# A minibinder against holo-[acyl-carrier-protein] synthase

The surface that the binder covered on bacterial holo-[acyl-carrier-protein] synthase was made of helices bearing arginines and phenylalanines, with a loop running alongside. The binder, a 66-residue miniprotein, met it mainly through its second and third helices.

Target sequence: MIHGIGTDIVQIERVQRSLDRHGARFAARILAASERDGFAASRDPARFLAKRFAAKEAFGKALGTGVAIPATLHAVAVDHDERGKPLYCYGTALAGFLAERGLSAHLSLTDEVDYVVAFALIEKR

Starting binder: MKLKFKNYSDKDMRAILEEIEERLDYAVRNGADLLEIFDILLEYEEIDDEIMDEFLQYLREKYGYR

The two are predicted to dock like this:
């Protein structure tokens, strides 16, 4: 059963401008702890951040809460499987919240030169 | 939510928090998204992540989820 869907589109230049203006404080607002090493290694930090931001916004929309407790920007992380497919990971509190409600989320990400699009689908068992 | 920052005894800090609240309310009423909200919040070195989270929660409660 589909609990909800969410989409988000992010202009990479907007993220770049915020990163240029605010530096590490801006990145820290978006990144979960598990995402920090990937960000530090990224050759395109603004695109990296845009992908995470879009994915987390899409998650919040699909959940129905928006990016808010329990699904904060730090509670939701994006990782990749062995084949490079993006997937969601969660802090302990959010993982418990989802498990209690039988919710599981799926992520699809795509980007072009200027934009990132994220799509989230949350299903209920 | 009862806004914790309204209980600050520091008169200068209270003024800063009130200014932020007014700017955020104006921005959201004029269609600001979360990135624009961050740009406003990050202008203020006086506030930490906990206070920023409280403002984000305040906006969600007042205007709904984004």
């Amino acid at each position: 059963m589909i609990h909800g869907i969410g989409t988000d589109i992010v202009q990479i230049e907007r993220v770049q401008r915020s990163l240029d203006r605010h530096g590490a404080r801006f990145a820290a607002r978006i990144l979960a702890a598990s995402e920090r090493d990937g960000f530090a290694a990224s050759r395109d930090p603004a695109r990296f951040l845009a992908k995470r931001f879009a994915a987390k916004e899409a998650f919040g929309k699909a959940l129905g809460t928006g990016v808010a407790i329990p699904a904060t920007l730090h509670a939701v992380a994006v990782d990749h499987d062995e084949r490079g497919k993006p997937l969601y990971c969660y802090g302990t509190a959010l993982a418990g919240f989802l498990a209690e409600r039988g919710l599981s989320a799926h992520l699809s990400l795509t980007d072009e030169v200027d934009y990132v699009v994220a799509f989230a689908l949350i299903e209920k068992r | 939510m009862k806004l914790k920052f309204k209980n600050y005894s520091d008169k200068d800090m209270r003024a800063i928090l009130e200014e932020i609240e007014e700017r955020l309310d104006y921005a959201v009423r004029n269609g600001a998204d979360l990135l624009e909200i961050f740009d406003i919040l990050l202008e203020y070195e006086e506030i930490d992540d906990e206070i920023m989270d409280e403002f984000l929660q305040y906006l969600r409660e007042k205007y709904g989820y984004r």

All structures and outcomes described here were computed, not measured, and real binding may differ. Each mutant was built on and compared with the reference, meaning the best design up to that point. Residues belong to the binder unless assigned to the target.

## The binder's loops and third helix

The first mutant combined E45Y and Y65T. E45 had grazed target R25, while Y65 had rested on target T65 and G66. Taken together, the pair was a large predicted loss for binding. The mutant could not be placed reliably on the target, so the damage could not be traced to either substitution.

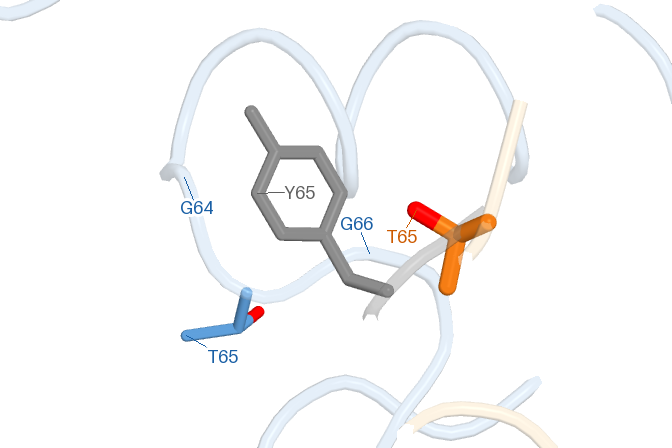
Y65T near target G64, T65 and G66, with the old side chain gray, the new one orange and target residues blue. Throughout, dashed lines are the polar contacts of just the one model drawn; the text goes by what most predictions agree on, which may be fewer bonds.

D49Q altered a third-helix aspartate that had formed a salt bridge with target R29. With D49Q on the binder, predicted affinity increased, and this mutant became the reference. Glutamine only brushed target A28 and R29, but L42 gained packing against that arginine. Releasing the salt bridge may have let the arginine settle against the leucine.

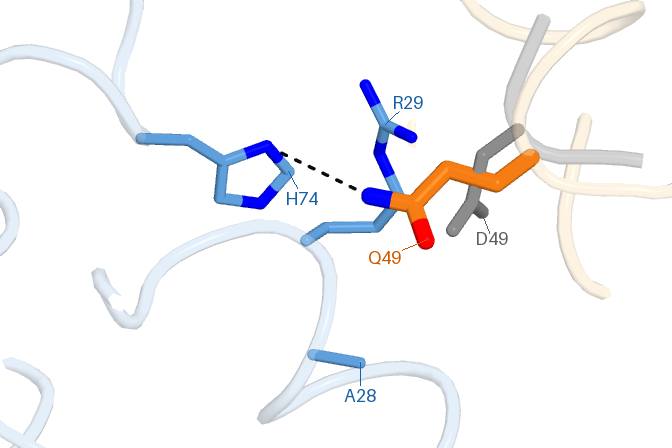
D49Q with target A28, R29 and H74.

Farther along that helix, R60H replaced an arginine lying against target A68. Judged against the reference, it conferred essentially no change in predicted binding and was not kept. Histidine packed against target T65 and A68 and hydrogen-bonded to the former's backbone. L34 and F38 also gained contacts, but losses at target R25 and R29 perhaps cancelled the benefit.

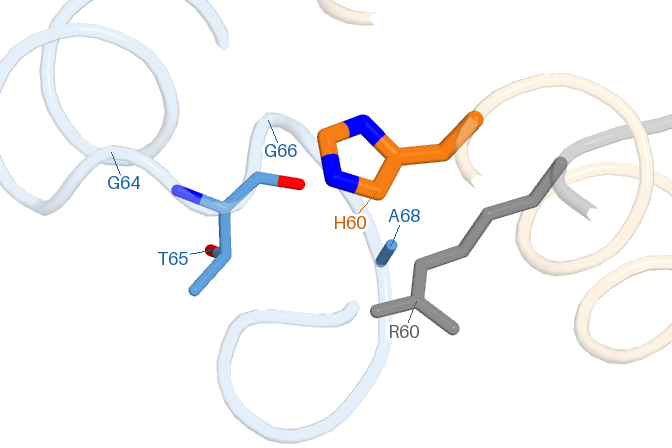
R60H with target G64, T65, G66 and A68.

Y26F, Y63H and Y65F changed three tyrosines, of which only Y65 had steadily touched the target, at its T65 and G66. The prediction marked the set as roughly neutral for affinity, and it was set aside. None of the new residues held a contact, suggesting that the packing of Y65 was dispensable.

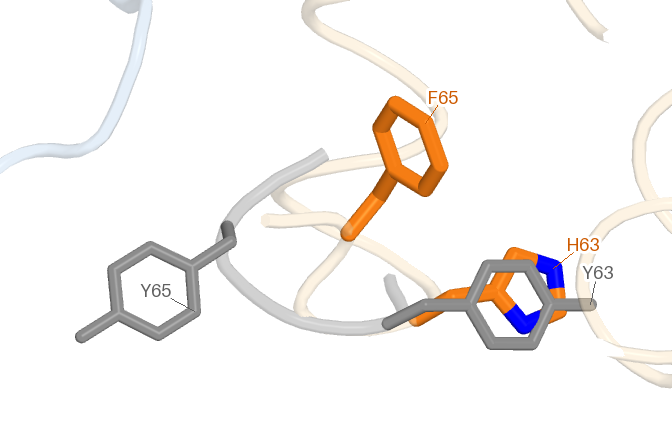
Y65F and Y63H, with the old binder laid onto the new pose and no target residue near enough to draw.

E36D and R66Q changed residues that had grazed target R14 and E57, respectively. Overall, the pair made little difference to predicted binding and was not retained. D36 formed a salt bridge with target R14, while Q66 found no steady partner. An exposed ion pair may have earned little because water competes for both charges.

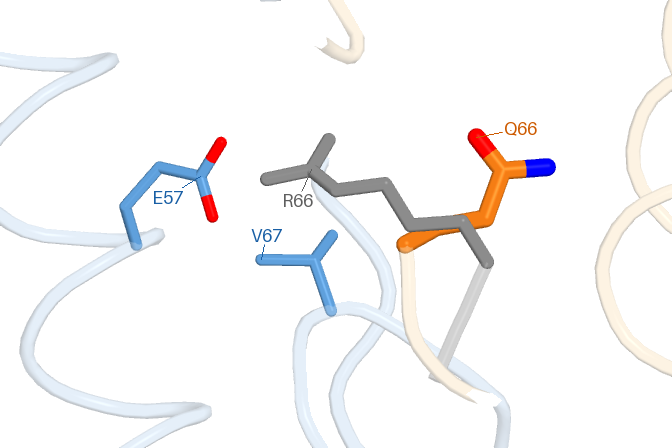
R66Q with target E57 and V67.

## The second helix and its surroundings

L34V shortened a second-helix leucine that had packed against target F53. With valine there, predicted affinity decreased relative to the reference. V34 still reached target F53, but L42 and M52 lost their packing on target R29. The shorter, β-branched side chain may have changed how the helix was seated.

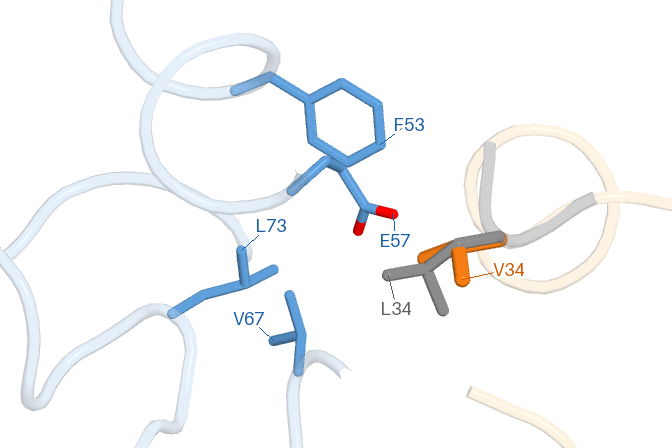
L34V with target F53, E57, V67 and L73.

L42Q, E43P and Y65N came together. L42 had lain against target H22, R25, F26 and R29, E43 had brushed target H22, and Y65 had covered target T65 and G66. Compared with the reference, the trio conferred greatly diminished predicted binding, and no dependable bound arrangement emerged. Proline in a helix and a polar group at a packing position were both plausible causes.

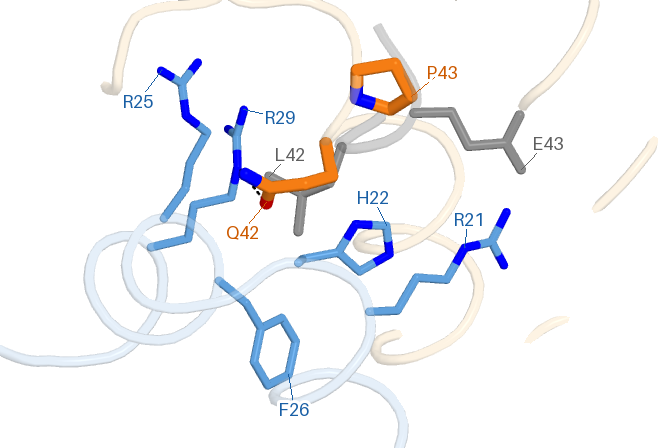
L42Q and E43P with target R21, H22, R25, F26 and R29.

The next mutant carried D39N, R60H and R66Q. D39 had hydrogen-bonded to target S18, R60 had leaned on target A68, and R66 had skimmed target E57. The prediction flagged an affinity gain, and all three entered the reference. N39 bonded to both target S18 and H22, H60 bonded to the backbone of target T65, and Q66 lay against target G66. Since R60H alone and R66Q with E36D had been neutral, the amide at position 39 may have mattered, although it was never tested alone.

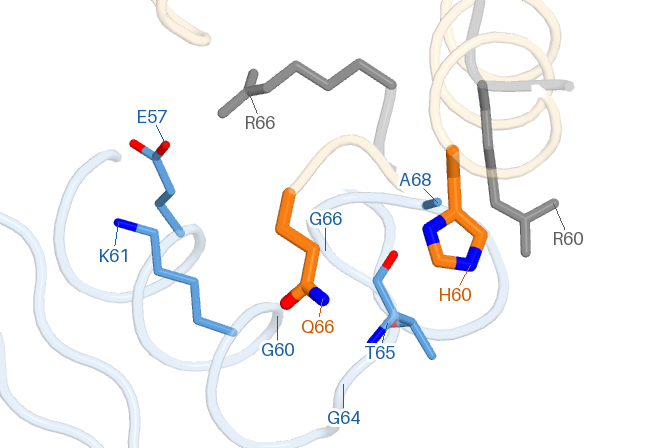
R60H and R66Q with target E57, K61, T65, G66 and A68.

## Around the target's arginines

N39T, I47Y and Q49G altered a set of hydrogen-bonding residues. In the new reference, N39 had bonded to target S18 and H22, the I47 backbone to target R29, and Q49 to target H74 and the backbone of target R29. As a whole, the set was a large loss for modelled binding. Its position on the target was uncertain, though glycine could have cost both side-chain bonds and helix stability.

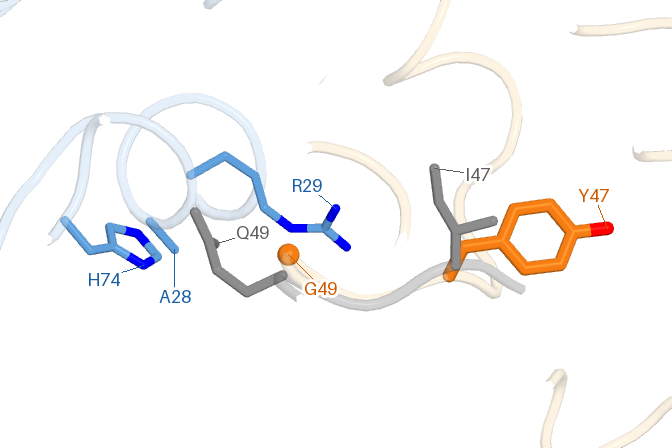
Q49G and I47Y with target A28, R29 and H74.

D33E, E45Y and I47W all fell in loops. D33 had paired with target R14, E45 had grazed target R25, and the I47 backbone had bonded to target R29. With these on the binder, predicted affinity fell far below the reference. No trustworthy complex was obtained, so poor tolerance of larger loop residues remained a conjecture.

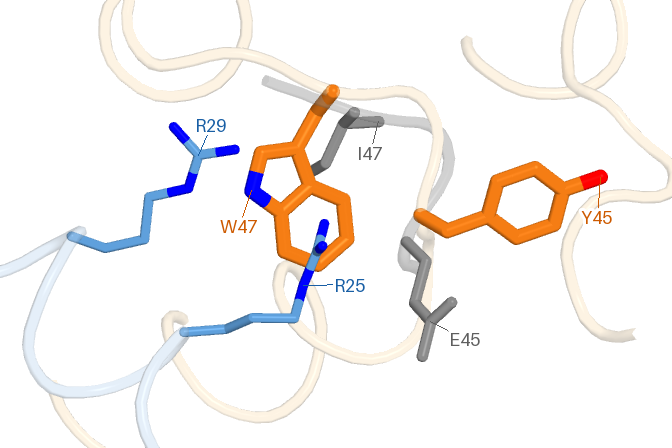
I47W and E45Y with target R25 and R29.

L35M, N39H and Y44D followed. L35 had nestled against target R14, F26 and F53, N39 had bonded to target S18 and H22, and the Y44 backbone to target R25. Judged against the reference, they conferred much weaker predicted binding. Most contacts survived, although H39 lacked the bond to target H22. That small difference did not readily explain so large a decline.

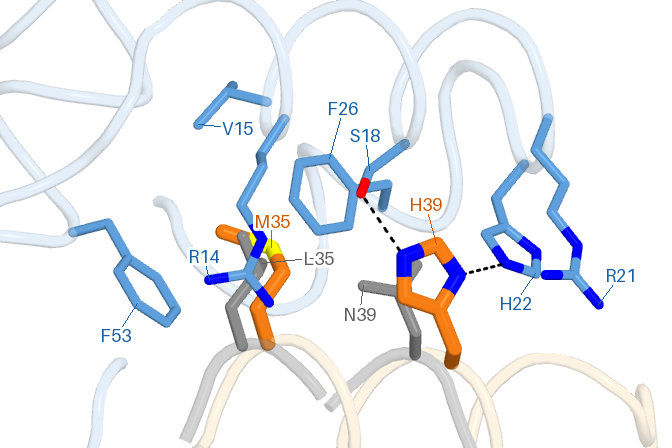
L35M and N39H with target R14, S18, H22, F26 and F53.

## The hydrophobic patch and the adjoining target loop

L34V was next paired with Q57M. L34 had by now packed against target F53, E57 and V67, and Q57 had bonded to the backbone of target I69. The prediction pointed to an affinity loss. Valine fell short of target V67, and the methionine side chain could not make the hydrogen bond. Either could have contributed, and the result agreed with that of L34V alone.

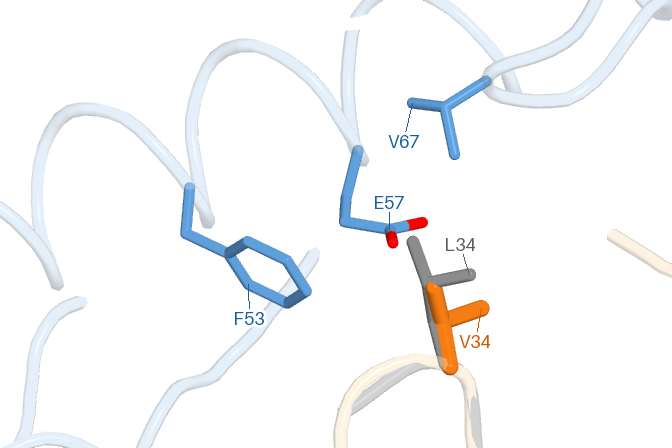
L34V with target F53, E57 and V67.

L34A, L42F and D48P changed that same leucine, a second leucine lying on target H22, R25 and F26, and an aspartate that had skimmed target R29. Together they were a large predicted loss for binding. A34 missed target V67, while F42 added packing on target R29 but lost its backbone bond to target R25. Shrinking one end of the helix face while enlarging the other may have spoiled its fit.

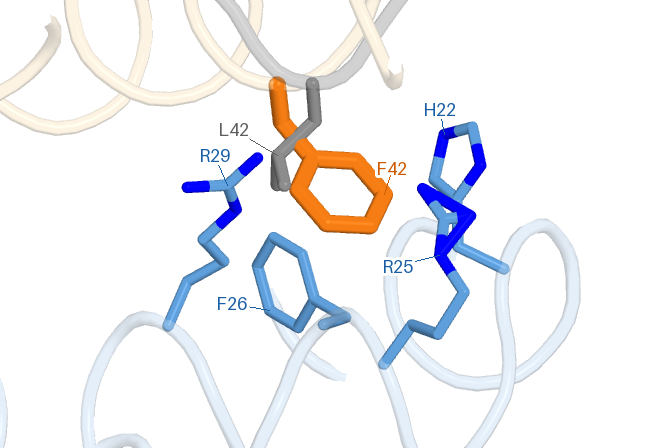
L42F with target H22, R25, F26 and R29.

I47H and H60F replaced an isoleucine whose backbone had bonded to target R29 and a histidine that had engaged target T65 and A68. In this mutant, computed affinity dropped sharply relative to the reference. H47 added a bond to target R29, whereas F60 lay on target T65 and G66 without hydrogen bonding. Arginine had also lacked that bond yet had matched histidine, so the missing bond seemed an incomplete explanation.

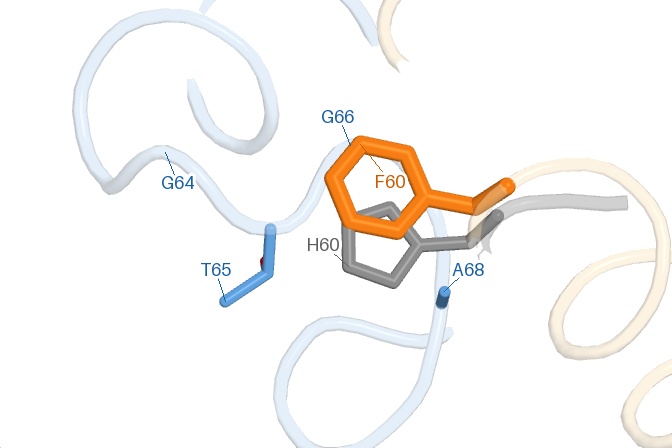
H60F with target G64, T65, G66 and A68.

F38L and D53N were made together. F38 had spread across target F26, R29, I30, F53 and L73, and D53 had touched target T72. Set against the reference, the pair conferred improved predicted binding and was carried forward. L38 retained only target F53 and L73, and N53 stayed on target T72. The contacts did not explain the gain; an easier fit for leucine or removal of a charge might have.

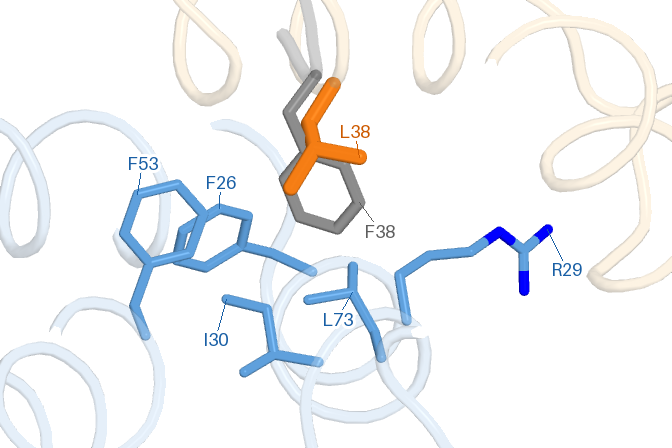
F38L with target F26, R29, I30, F53 and L73.

L42N put an amide where leucine had packed against target H22, R25 and F26. The prediction signalled a loss of affinity. Asparagine gained a hydrogen bond to target R29 but stopped packing on target R25, and N39 lost its bond to target H22. A new polar contact was apparently a poor exchange for leucine's nonpolar surface.

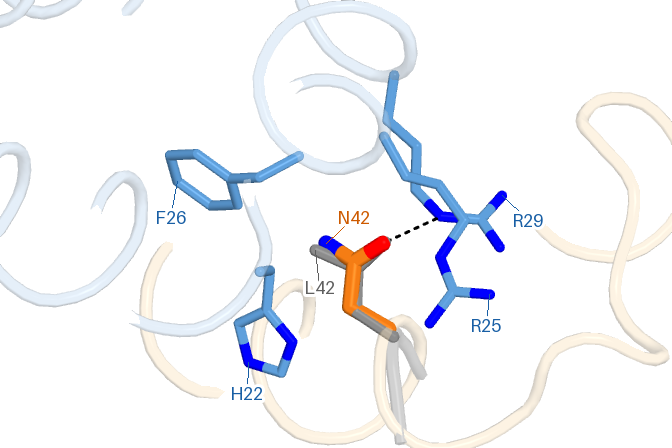
L42N with target H22, R25, F26 and R29.

L56F and Y63H changed a leucine that had brushed target V67 and A68 and a tyrosine with no steady partner. On balance, the pair was neutral for predicted binding and was not adopted. F56 settled on target V67, while L38 traded target F53 and L73 for target F26 and R29. Packing seemed to have been merely redistributed.

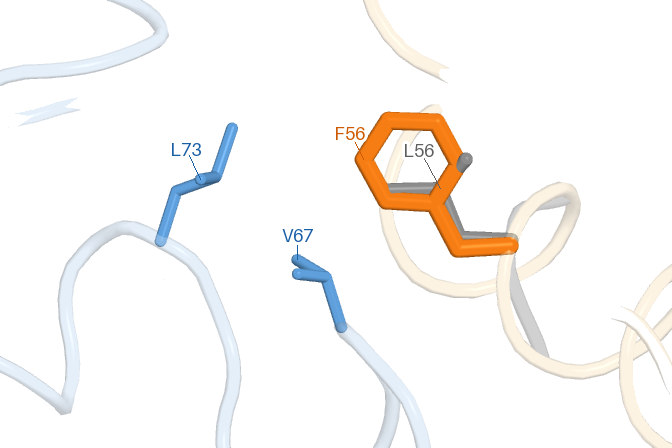
L56F with target V67 and L73.

L34F and L35V replaced neighboring leucines that had shared target F53, with L35 also reaching target R14 and F26. With both on the binder, predicted affinity decreased steeply from the reference. F34 extended to target L73, but V35 lost target F26. Crowding by the ring or a gap left by valine could have been responsible.

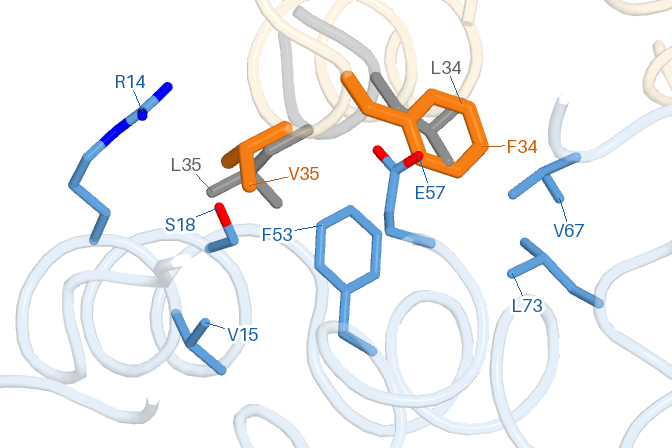
L34F and L35V with target R14, F53, E57, V67 and L73.

D33Y, Q57E and H60N changed the salt-bridge partner of target R14 and the residues bonded to the backbone of target I69 and T65. Relative to the reference, they conferred far poorer modelled binding. None of the new residues held a steady contact, and the binder shifted, bringing its R23 near the similarly charged target R21. The original polar contacts had probably helped to orient it.

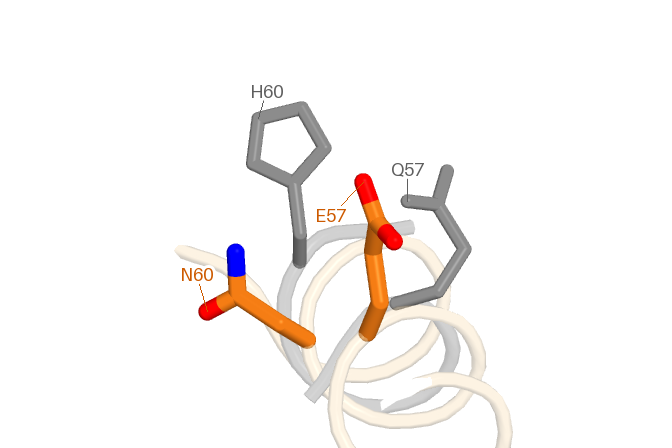
H60N and Q57E, with the old binder laid onto the new pose and no target residue near enough to draw.

## The whole interface

The best design was the mutant that introduced F38L and D53N, having inherited D49Q, D39N, R60H and R66Q. Its predicted binding was far better than that of the starting binder, and its interface was modelled with confidence.

Final binder: MKLKFKNYSDKDMRAILEEIEERLDYAVRNGADLLEILNILLEYEEIDQEIMNEFLQYLHEKYGYQ

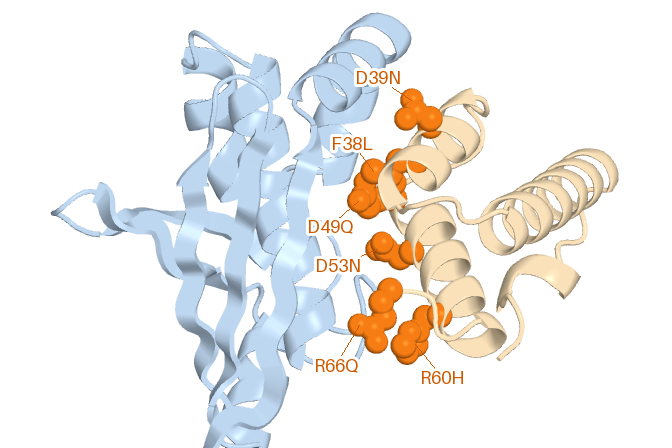
The final complex, with the target pale blue, the binder pale orange and side chains that differ from the start as orange spheres.

The predictions favored a stripe of leucines at binder positions 34, 35, 38 and 42, covering target F26, F53, V67 and L73. Around it, they favored designs with an aspartate at 33 facing target R14 and neutral polar residues elsewhere: N39 for target S18 and H22, Q49 for target R29 and H74, and N53, Q57 and H60 along the target loop. Position 60 also accepted arginine in an earlier background.

They disfavored valine at 34 and asparagine at 42, each tested alone. Less certainly, because the substitutions came in groups, they argued against replacing L35 or I47, putting aromatic rings at 34 or 42, introducing proline or glycine into the contacting helices, and stripping away the polar contacts around the leucine stripe.